Researcher: The target's only tryptophan lies on a strand within the site. The protein is small ribosomal subunit protein uS11 from Verrucomicrobiota incertae sedis, and the binder is an antibody Fv.

Target: MVKGKRVERGFCYITLSFNNTIVSFTDLSGNVISWSSSGKCGFRGSKKCTSYAAQLVVKDASKKALSLGLKNVDIRISGPGSGRDSAIKSVYLEGINIISIRDVTGVPFGGCRPKKQRRV

Starting design: VH: QVQLEQSGAEVKKPGSSVKVSCKASGPTLGGYAISWVRQAPGQGLEWMGRIDVDKGKTNYAQKFQGRVTFTADKSTATSYMELRSLKSEDTAVYYCARTEKMGEYYFMNVWGLGTTVTVSS VL: DIVMTQSPLSLPVIPGEPASISCRSSQSVEDDDGNNYLDWYLQKPGQSPQLLIYLAIVQASGVPDRFSGSGSGTDFTLTISRVEAEDVGVYYCLQALRPPSDTFGGGTKLEIK

Predicted structure:
Amino acid sequence: MVKGKRVERGFCYITLSFNNTIVSFTDLSGNVISWSSSGKCGFRGSKKCTSYAAQLVVKDASKKALSLGLKNVDIRISGPGSGRDSAIKSVYLEGINIISIRDVTGVPFGGCRPKKQRRV
Amino acid sequence: QVQLEQSGAEVKKPGSSVKVSCKASGPTLGGYAISWVRQAPGQGLEWMGRIDVDKGKTNYAQKFQGRVTFTADKSTATSYMELRSLKSEDTAVYYCARTEKMGEYYFMNVWGLGTTVTVSS
Amino acid sequence: DIVMTQSPLSLPVIPGEPASISCRSSQSVEDDDGNNYLDWYLQKPGQSPQLLIYLAIVQASGVPDRFSGSGSGTDFTLTISRVEAEDVGVYYCLQALRPPSDTFGGGTKLEIK
């Protein structure tokens, strides 16, 4: 057990959509301690949803979280996209321990994933 | 975790003012804001404004500009909303909400239970 | 002021079925980085509002997986993949980008058939 004032565990929310990647780190109460997005990292257009963009968004968001002492996260990941695995791997590579991974992508009854998105 | 305790119900006469308190308790890691939202009986939600607790900067909805004042006391973790020149249409439940800051973006994460203010002659 | 229009006004559903609620803004709520300043709130009967979704697509902490948000610019959707009895209440969208104030939609009442 680490000493009293350290925030050791929180959540990492990774939200991927057709045209954006958003990563936020929170404490256990849900207070956002750091965040980033593909546009915030300078990506534009189709490059916003690439595996490379997802890696850099995680890296950018993790900087402040690490400086505040966050070491363990439960990952909540939603949305389709090539960046899912890259984002998860990037969390690990930043030195953050991953306690669990939960896919929170909503699926309508009888529906498919992604719904009817047909873009690149 | 974070909880917001609001002051009790108020009955006021037209022309008077009301001051509702909102005390925050529980853990927090950074700066936050307090937003105020009201709901008249049978109506939807109406945003009144917010106060950045650390800097004291206020943003008021134009409808309330000049009639409302938000204040905050960091030492007691208590924020206040004062609405002046009350009219019968100000009868509503007044909510405070602990509001997260993400750059210039704000969202209302934790809500108080509301304070009923009734304005009647 | 920006106008937020929700549809439908009332949405009767059968538990276990999906539900979708639409929110349209009179102006784009997307910032220069492509983030949409659009939130979804639920007010259950007799309760305070609670946050479901922020930045149009990000699920708030503690919110069940069945809630998701989508859309960009001016058109947004809240989806409940499998409605449960506890989901009844009034759903509000809110825009947080356009001055002079944040603006709620008029609400959508979700109720059990």

Modeller: The structures, and every verdict on whether binding rises, falls or holds, are computed rather than measured. HC and LC mark the binder's heavy and light chains, each numbered sequentially.

Researcher: Framework residue LC Y54 hydrogen-bonds to target S24. What does LC Y54V do?

Modeller: It ranks far below the starting design and has no reliable placement on the target. Valine is probably too short to fill the ring's space.

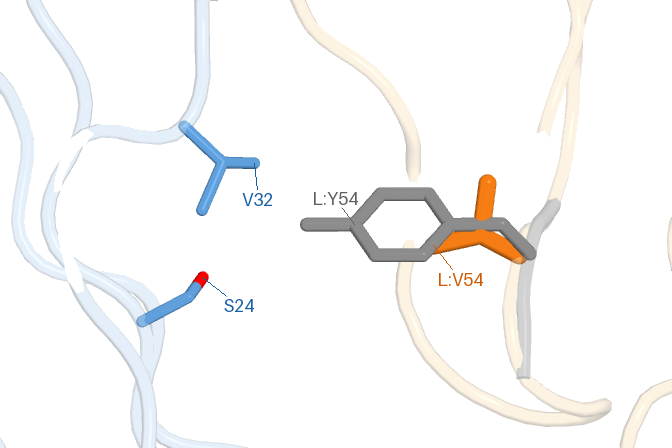
LC Y54V overlaid on the earlier pose near target S24 and V32, with the old side chain gray, the new orange and target residues blue. Only one of the repeated predictions is pictured each time, with dashes for its possible hydrogen bonds; the text follows the consensus of the predictions, so the two can differ.

Researcher: And HC L29F/LC A60G? The leucine rests on target V7 and D27; the alanine grazes target Y13.

Modeller: Predicted affinity increases, making this the best design so far. HC F29 keeps both contacts, adds target K5, N31, I33 and L68, and forms a backbone hydrogen bond with target K64. LC G60 has no stable contact, and LC S61 shifts from target Y13 to G30. The ring plausibly covers more surface, but neither replacement is tested alone.

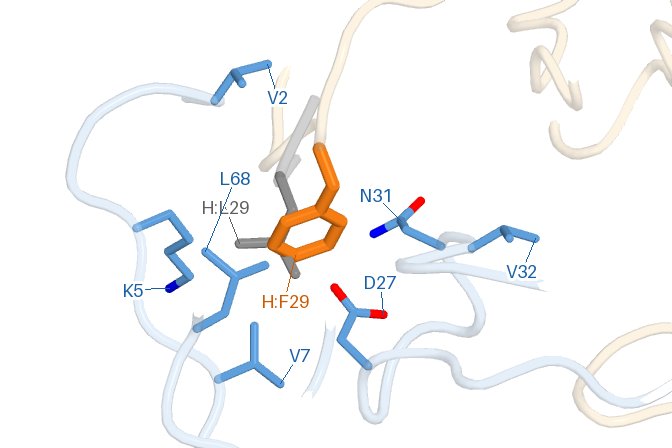
HC L29F among target K5, V7, D27, N31 and L68.

Researcher: What about LC G60R, at that contact-free glycine?

Modeller: The mutant scores far below the best design so far, with no trustworthy pose. Contacts don't explain why.

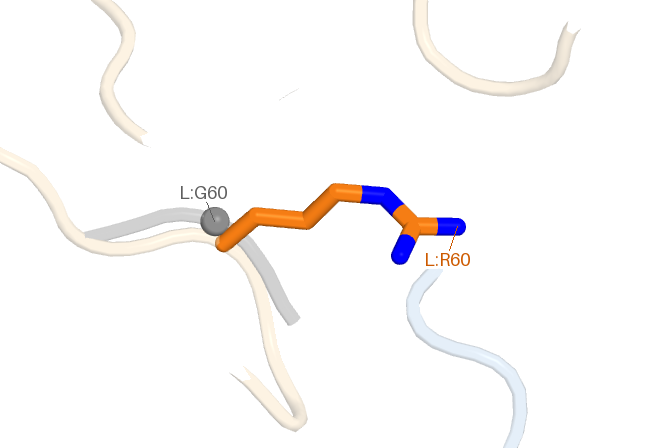
LC G60R overlaid on the earlier pose.

Researcher: LC D32 brushes target R44, and LC N35 hydrogen-bonds to target N20 and S37. How does LC D32L/N35Q fare?

Modeller: It is expected to reduce affinity sharply, and its pose is uncertain. Losing a negative charge near arginine could hurt, as could lengthening a well-fitted amide.

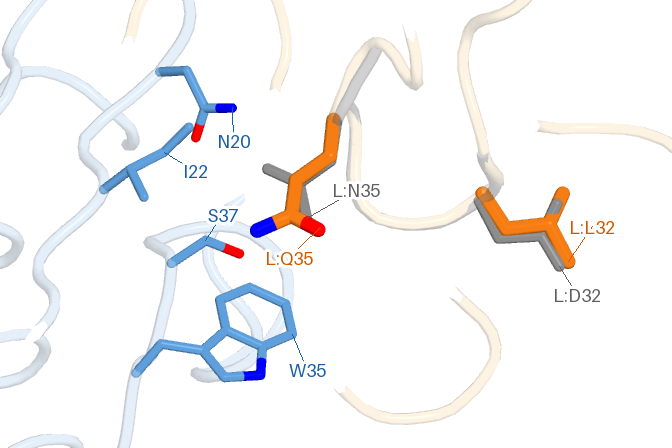
LC D32L/N35Q overlaid on the earlier pose near target N20, I22, W35 and S37.

Researcher: HC N109 lightly touches target G30 and N31. What follows from HC N109T?

Modeller: It ranks far lower, without a dependable pose. Such faint contacts hardly explain that; branched threonine may disturb CDR-H3.

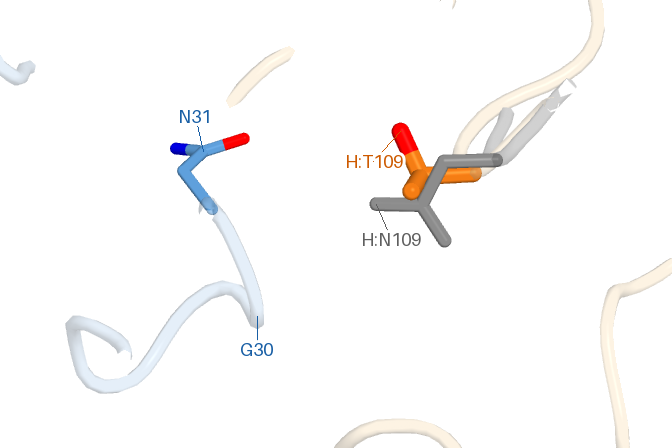
HC N109T beside target G30 and N31.

Researcher: And HC E100Q, where the glutamate now only skims target N31 and V32?

Modeller: This ranks higher and is carried forward. HC Q100 lies against target V32 and hydrogen-bonds to its backbone. HC R98 regains its starting bond to target N31, though HC F29 loses target D27, N31 and K64. The likely advantage is that an amide, unlike a carboxylate, can donate a hydrogen bond to a backbone carbonyl.

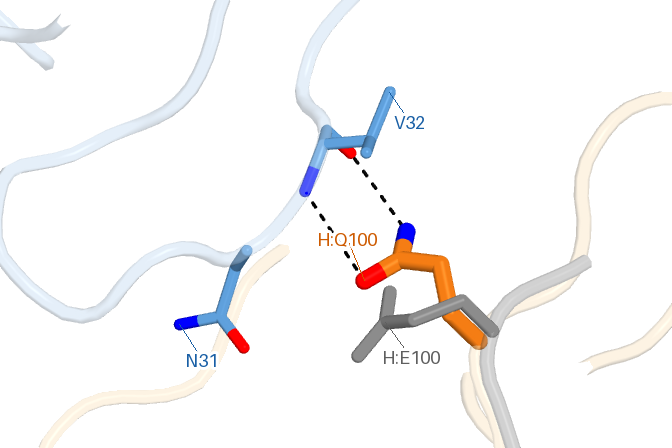
HC E100Q beside target N31 and V32.

Researcher: LC D102, in CDR-L3, has no lasting target contact. What about LC D102N?

Modeller: It scores about the same and is not kept. The asparagine makes no stable contact either, and the bond from HC R98 to target N31 drops out.

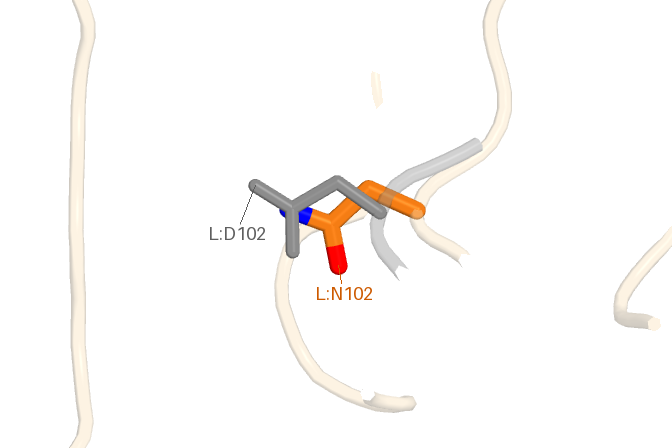
LC D102N, with no target residue near enough to draw.

Researcher: Take HC N109S/LC L55Q. The asparagine grazes target G30 and N31; the leucine sits against target I22 and W35.

Modeller: Predicted affinity decreases. LC Q55 retains target I22 but loses the tryptophan, and HC S109 has no firm contact, although HC F29 and Q100 gain contacts. A polar amide may suit that hydrophobic patch poorly, but either replacement could be responsible.

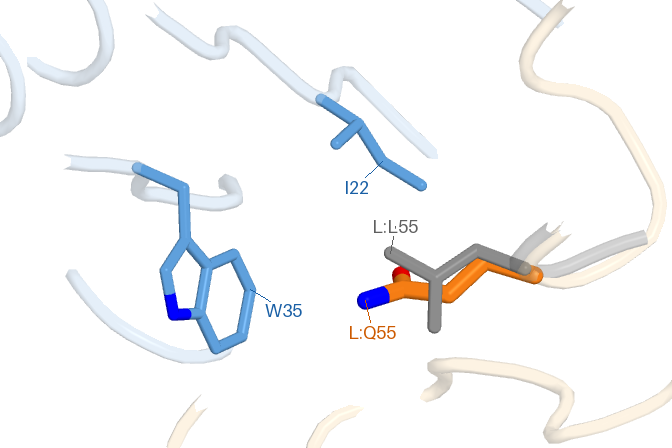
LC L55Q beside target I22 and W35.

Researcher: What does HC Q100L do, given the glutamine's bond to the target V32 backbone?

Modeller: It ranks far lower and cannot be placed reliably. Leucine's side chain cannot hydrogen-bond, which suggests the amide matters.

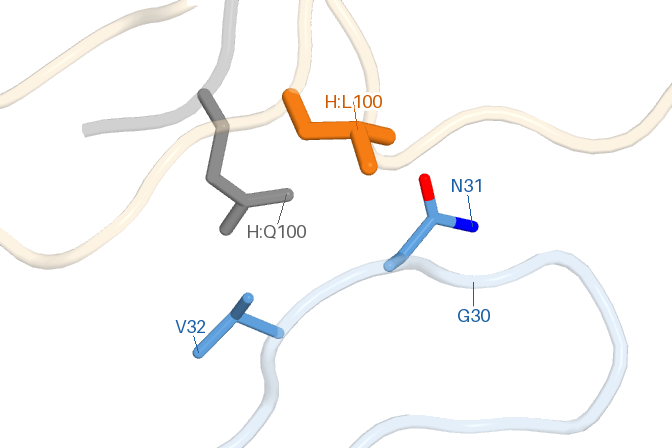
HC Q100L near target G30, N31 and V32.

Researcher: LC G34 makes a backbone hydrogen bond with target N20, and LC V58 leans on target I22. And LC G34R/V58T?

Modeller: Predicted affinity decreases greatly. LC R34 loses that bond and meets target R44, LC T58 makes only glancing contacts, and LC D33 loses its backbone bond with target K48. Charge repulsion and poorer hydrophobic packing are both plausible causes.

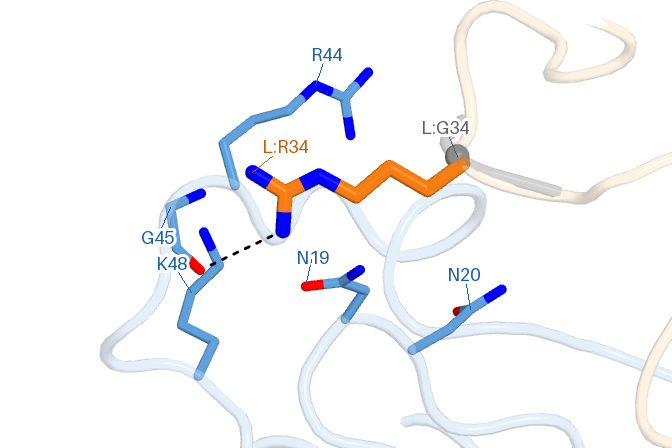
LC G34R near target N20, R44 and K48.

Researcher: HC R98 hydrogen-bonds to target N31. How about HC R98Y?

Modeller: It scores above the best design so far and takes its place. Tyrosine both bonds to target N31 and packs against it. HC F29 regains that residue, HC F107 meets target V32, and HC N109 bonds to the target G30 backbone. The rigid ring may help seat CDR-H3 against this loop.

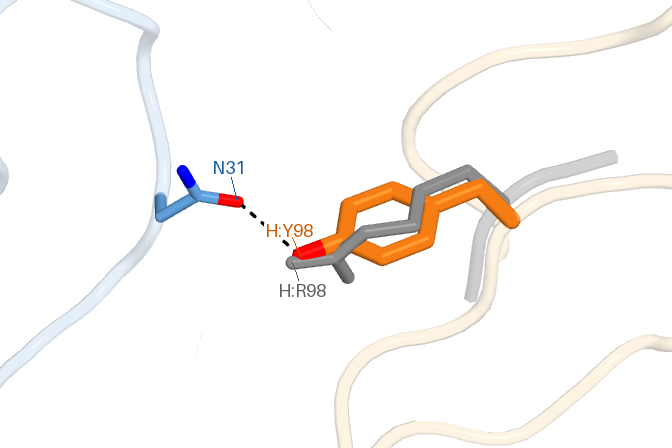
HC R98Y beside target N31.

Researcher: And LC Y54F, which removes the hydroxyl bonded to target S24?

Modeller: The ranking is about level, so tyrosine stays. Phenylalanine trades the bond for packing against target V32. Considering the valine mutant, the ring seems more important than the hydroxyl.

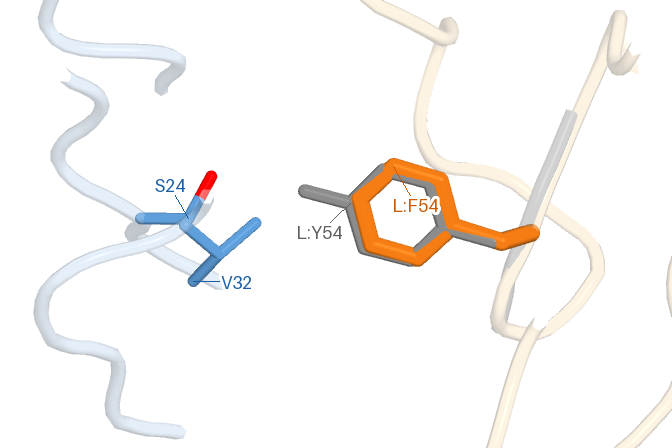
LC Y54F beside target S24 and V32.

Researcher: What about HC F107L/LC G34N? The phenylalanine touches target V32, and the glycine bonds to target N20.

Modeller: Predicted affinity is essentially unchanged, and neither is kept. HC L107 loses steady contact while LC Y54 picks up target V32, perhaps compensating. LC N34 preserves the backbone bond, though bonds from LC D33 to target K48 and LC S72 to target N19 disappear.

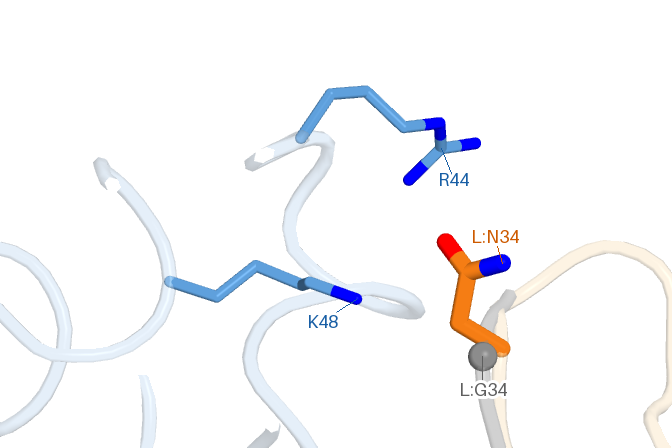
LC G34N near target R44 and K48.

Researcher: HC Y98 packs against and bonds to target N31. How does HC Y98W compare?

Modeller: It ranks lower. Tryptophan keeps the packing without the bond, and HC F107 loses target V32. Tyrosine's hydroxyl and smaller ring probably fit better.

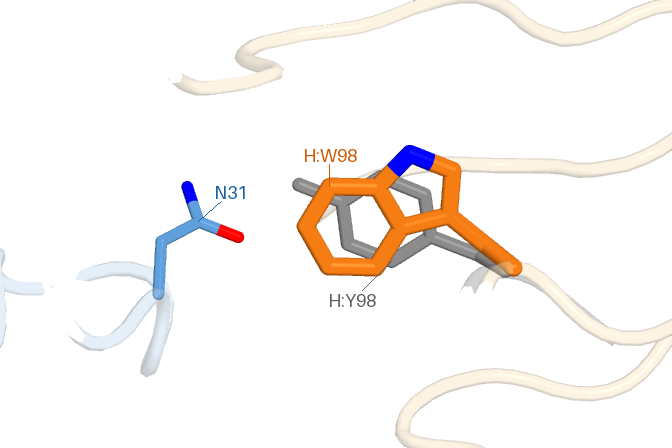
HC Y98W beside target N31.

Researcher: Consider HC P27V/F29Y. The proline touches target S29 and makes a backbone bond with target N31; the phenylalanine contacts target K5, N31, I33 and L68.

Modeller: The pair is expected to reduce affinity. HC V27 has no stable contact, HC Y29 exchanges target K5 and L68 for V7, and HC F107 and N109 lose their contacts, while LC P18 gains target F109. CDR-H1 may shift, but this mutant cannot separate the two replacements.

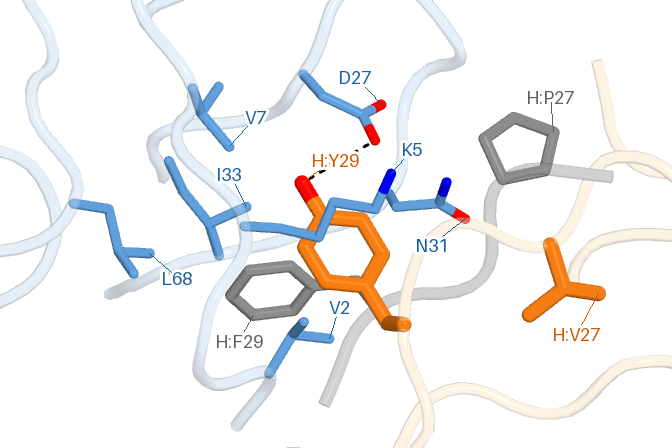
HC P27V/F29Y among target K5, V7, N31, I33 and L68.

Researcher: LC I57 rests on target T15 and I22. And LC I57L?

Modeller: It scores about the same and is not adopted. Leucine only brushes target T15, S17, N20 and I22, so close packing here seems dispensable.

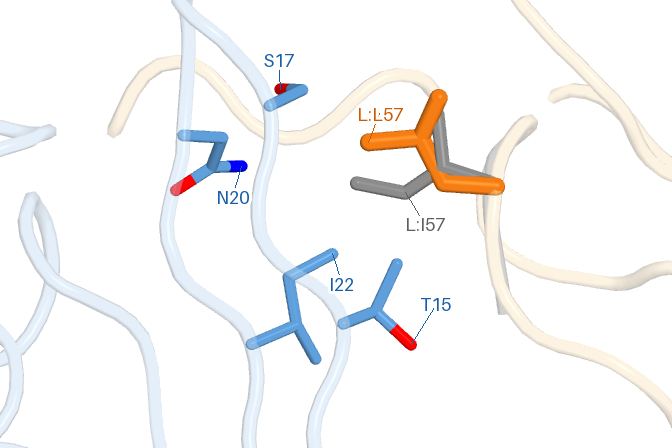
LC I57L near target T15, S17, N20 and I22.

Researcher: What about HC F29Y alone, at the ring touching target K5, N31, I33 and L68?

Modeller: Predicted affinity holds, and phenylalanine stays. Tyrosine keeps those contacts, though LC S72 loses its bond to target N19. This points to HC P27V, alone or in combination, as the earlier pair's problem.

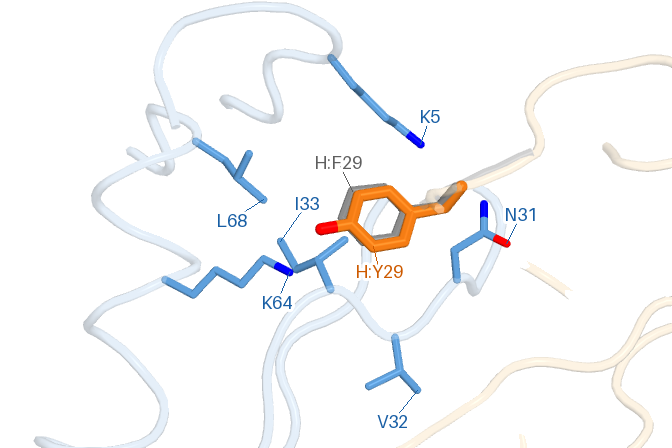
HC F29Y among target K5, N31, I33 and L68.

Researcher: Which design is best overall?

Modeller: The one carrying HC L29F/R98Y/E100Q and LC A60G. It ranks far higher than the start, with a confidently predicted interface.

Final design: VH: QVQLEQSGAEVKKPGSSVKVSCKASGPTFGGYAISWVRQAPGQGLEWMGRIDVDKGKTNYAQKFQGRVTFTADKSTATSYMELRSLKSEDTAVYYCAYTQKMGEYYFMNVWGLGTTVTVSS VL: DIVMTQSPLSLPVIPGEPASISCRSSQSVEDDDGNNYLDWYLQKPGQSPQLLIYLAIVQGSGVPDRFSGSGSGTDFTLTISRVEAEDVGVYYCLQALRPPSDTFGGGTKLEIK

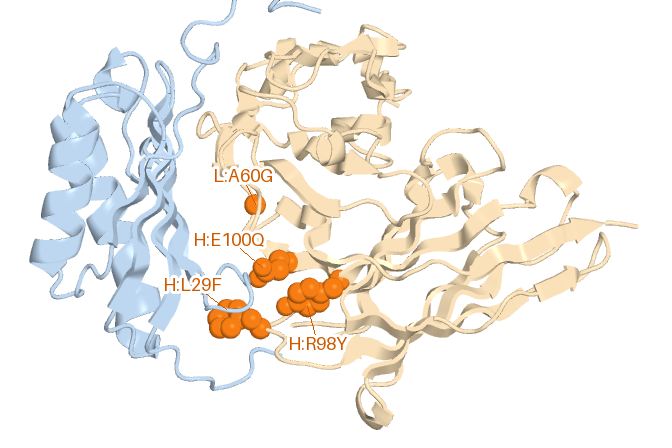
The final complex, with the target pale blue, the binder pale orange and side chains differing from the start as orange spheres.

Researcher: What does this target want from a binder?

Modeller: Around the target's S29 to V32 loop, the predictions favor rings and neutral hydrogen-bonding groups: phenylalanine or tyrosine at HC 29, tyrosine at HC 98, glutamine at HC 100 and asparagine at HC 109, with HC P27 retained. Over target I22 and W35, they favor keeping hydrophobic LC L55, LC V58 and HC M102, with an aromatic ring nearby at LC 54. LC N35 supplies hydrogen bonds, while LC D33 and D65 form salt bridges with target R44 and R102, though neither aspartate is varied.

The predictions disfavor valine at LC 54, arginine at LC 60, tryptophan at HC 98, leucine at HC 100 and threonine at HC 109. Less certainly, since the evidence comes from paired replacements, they also discourage polar side chains on the hydrophobic patch and positive charge beside target R44.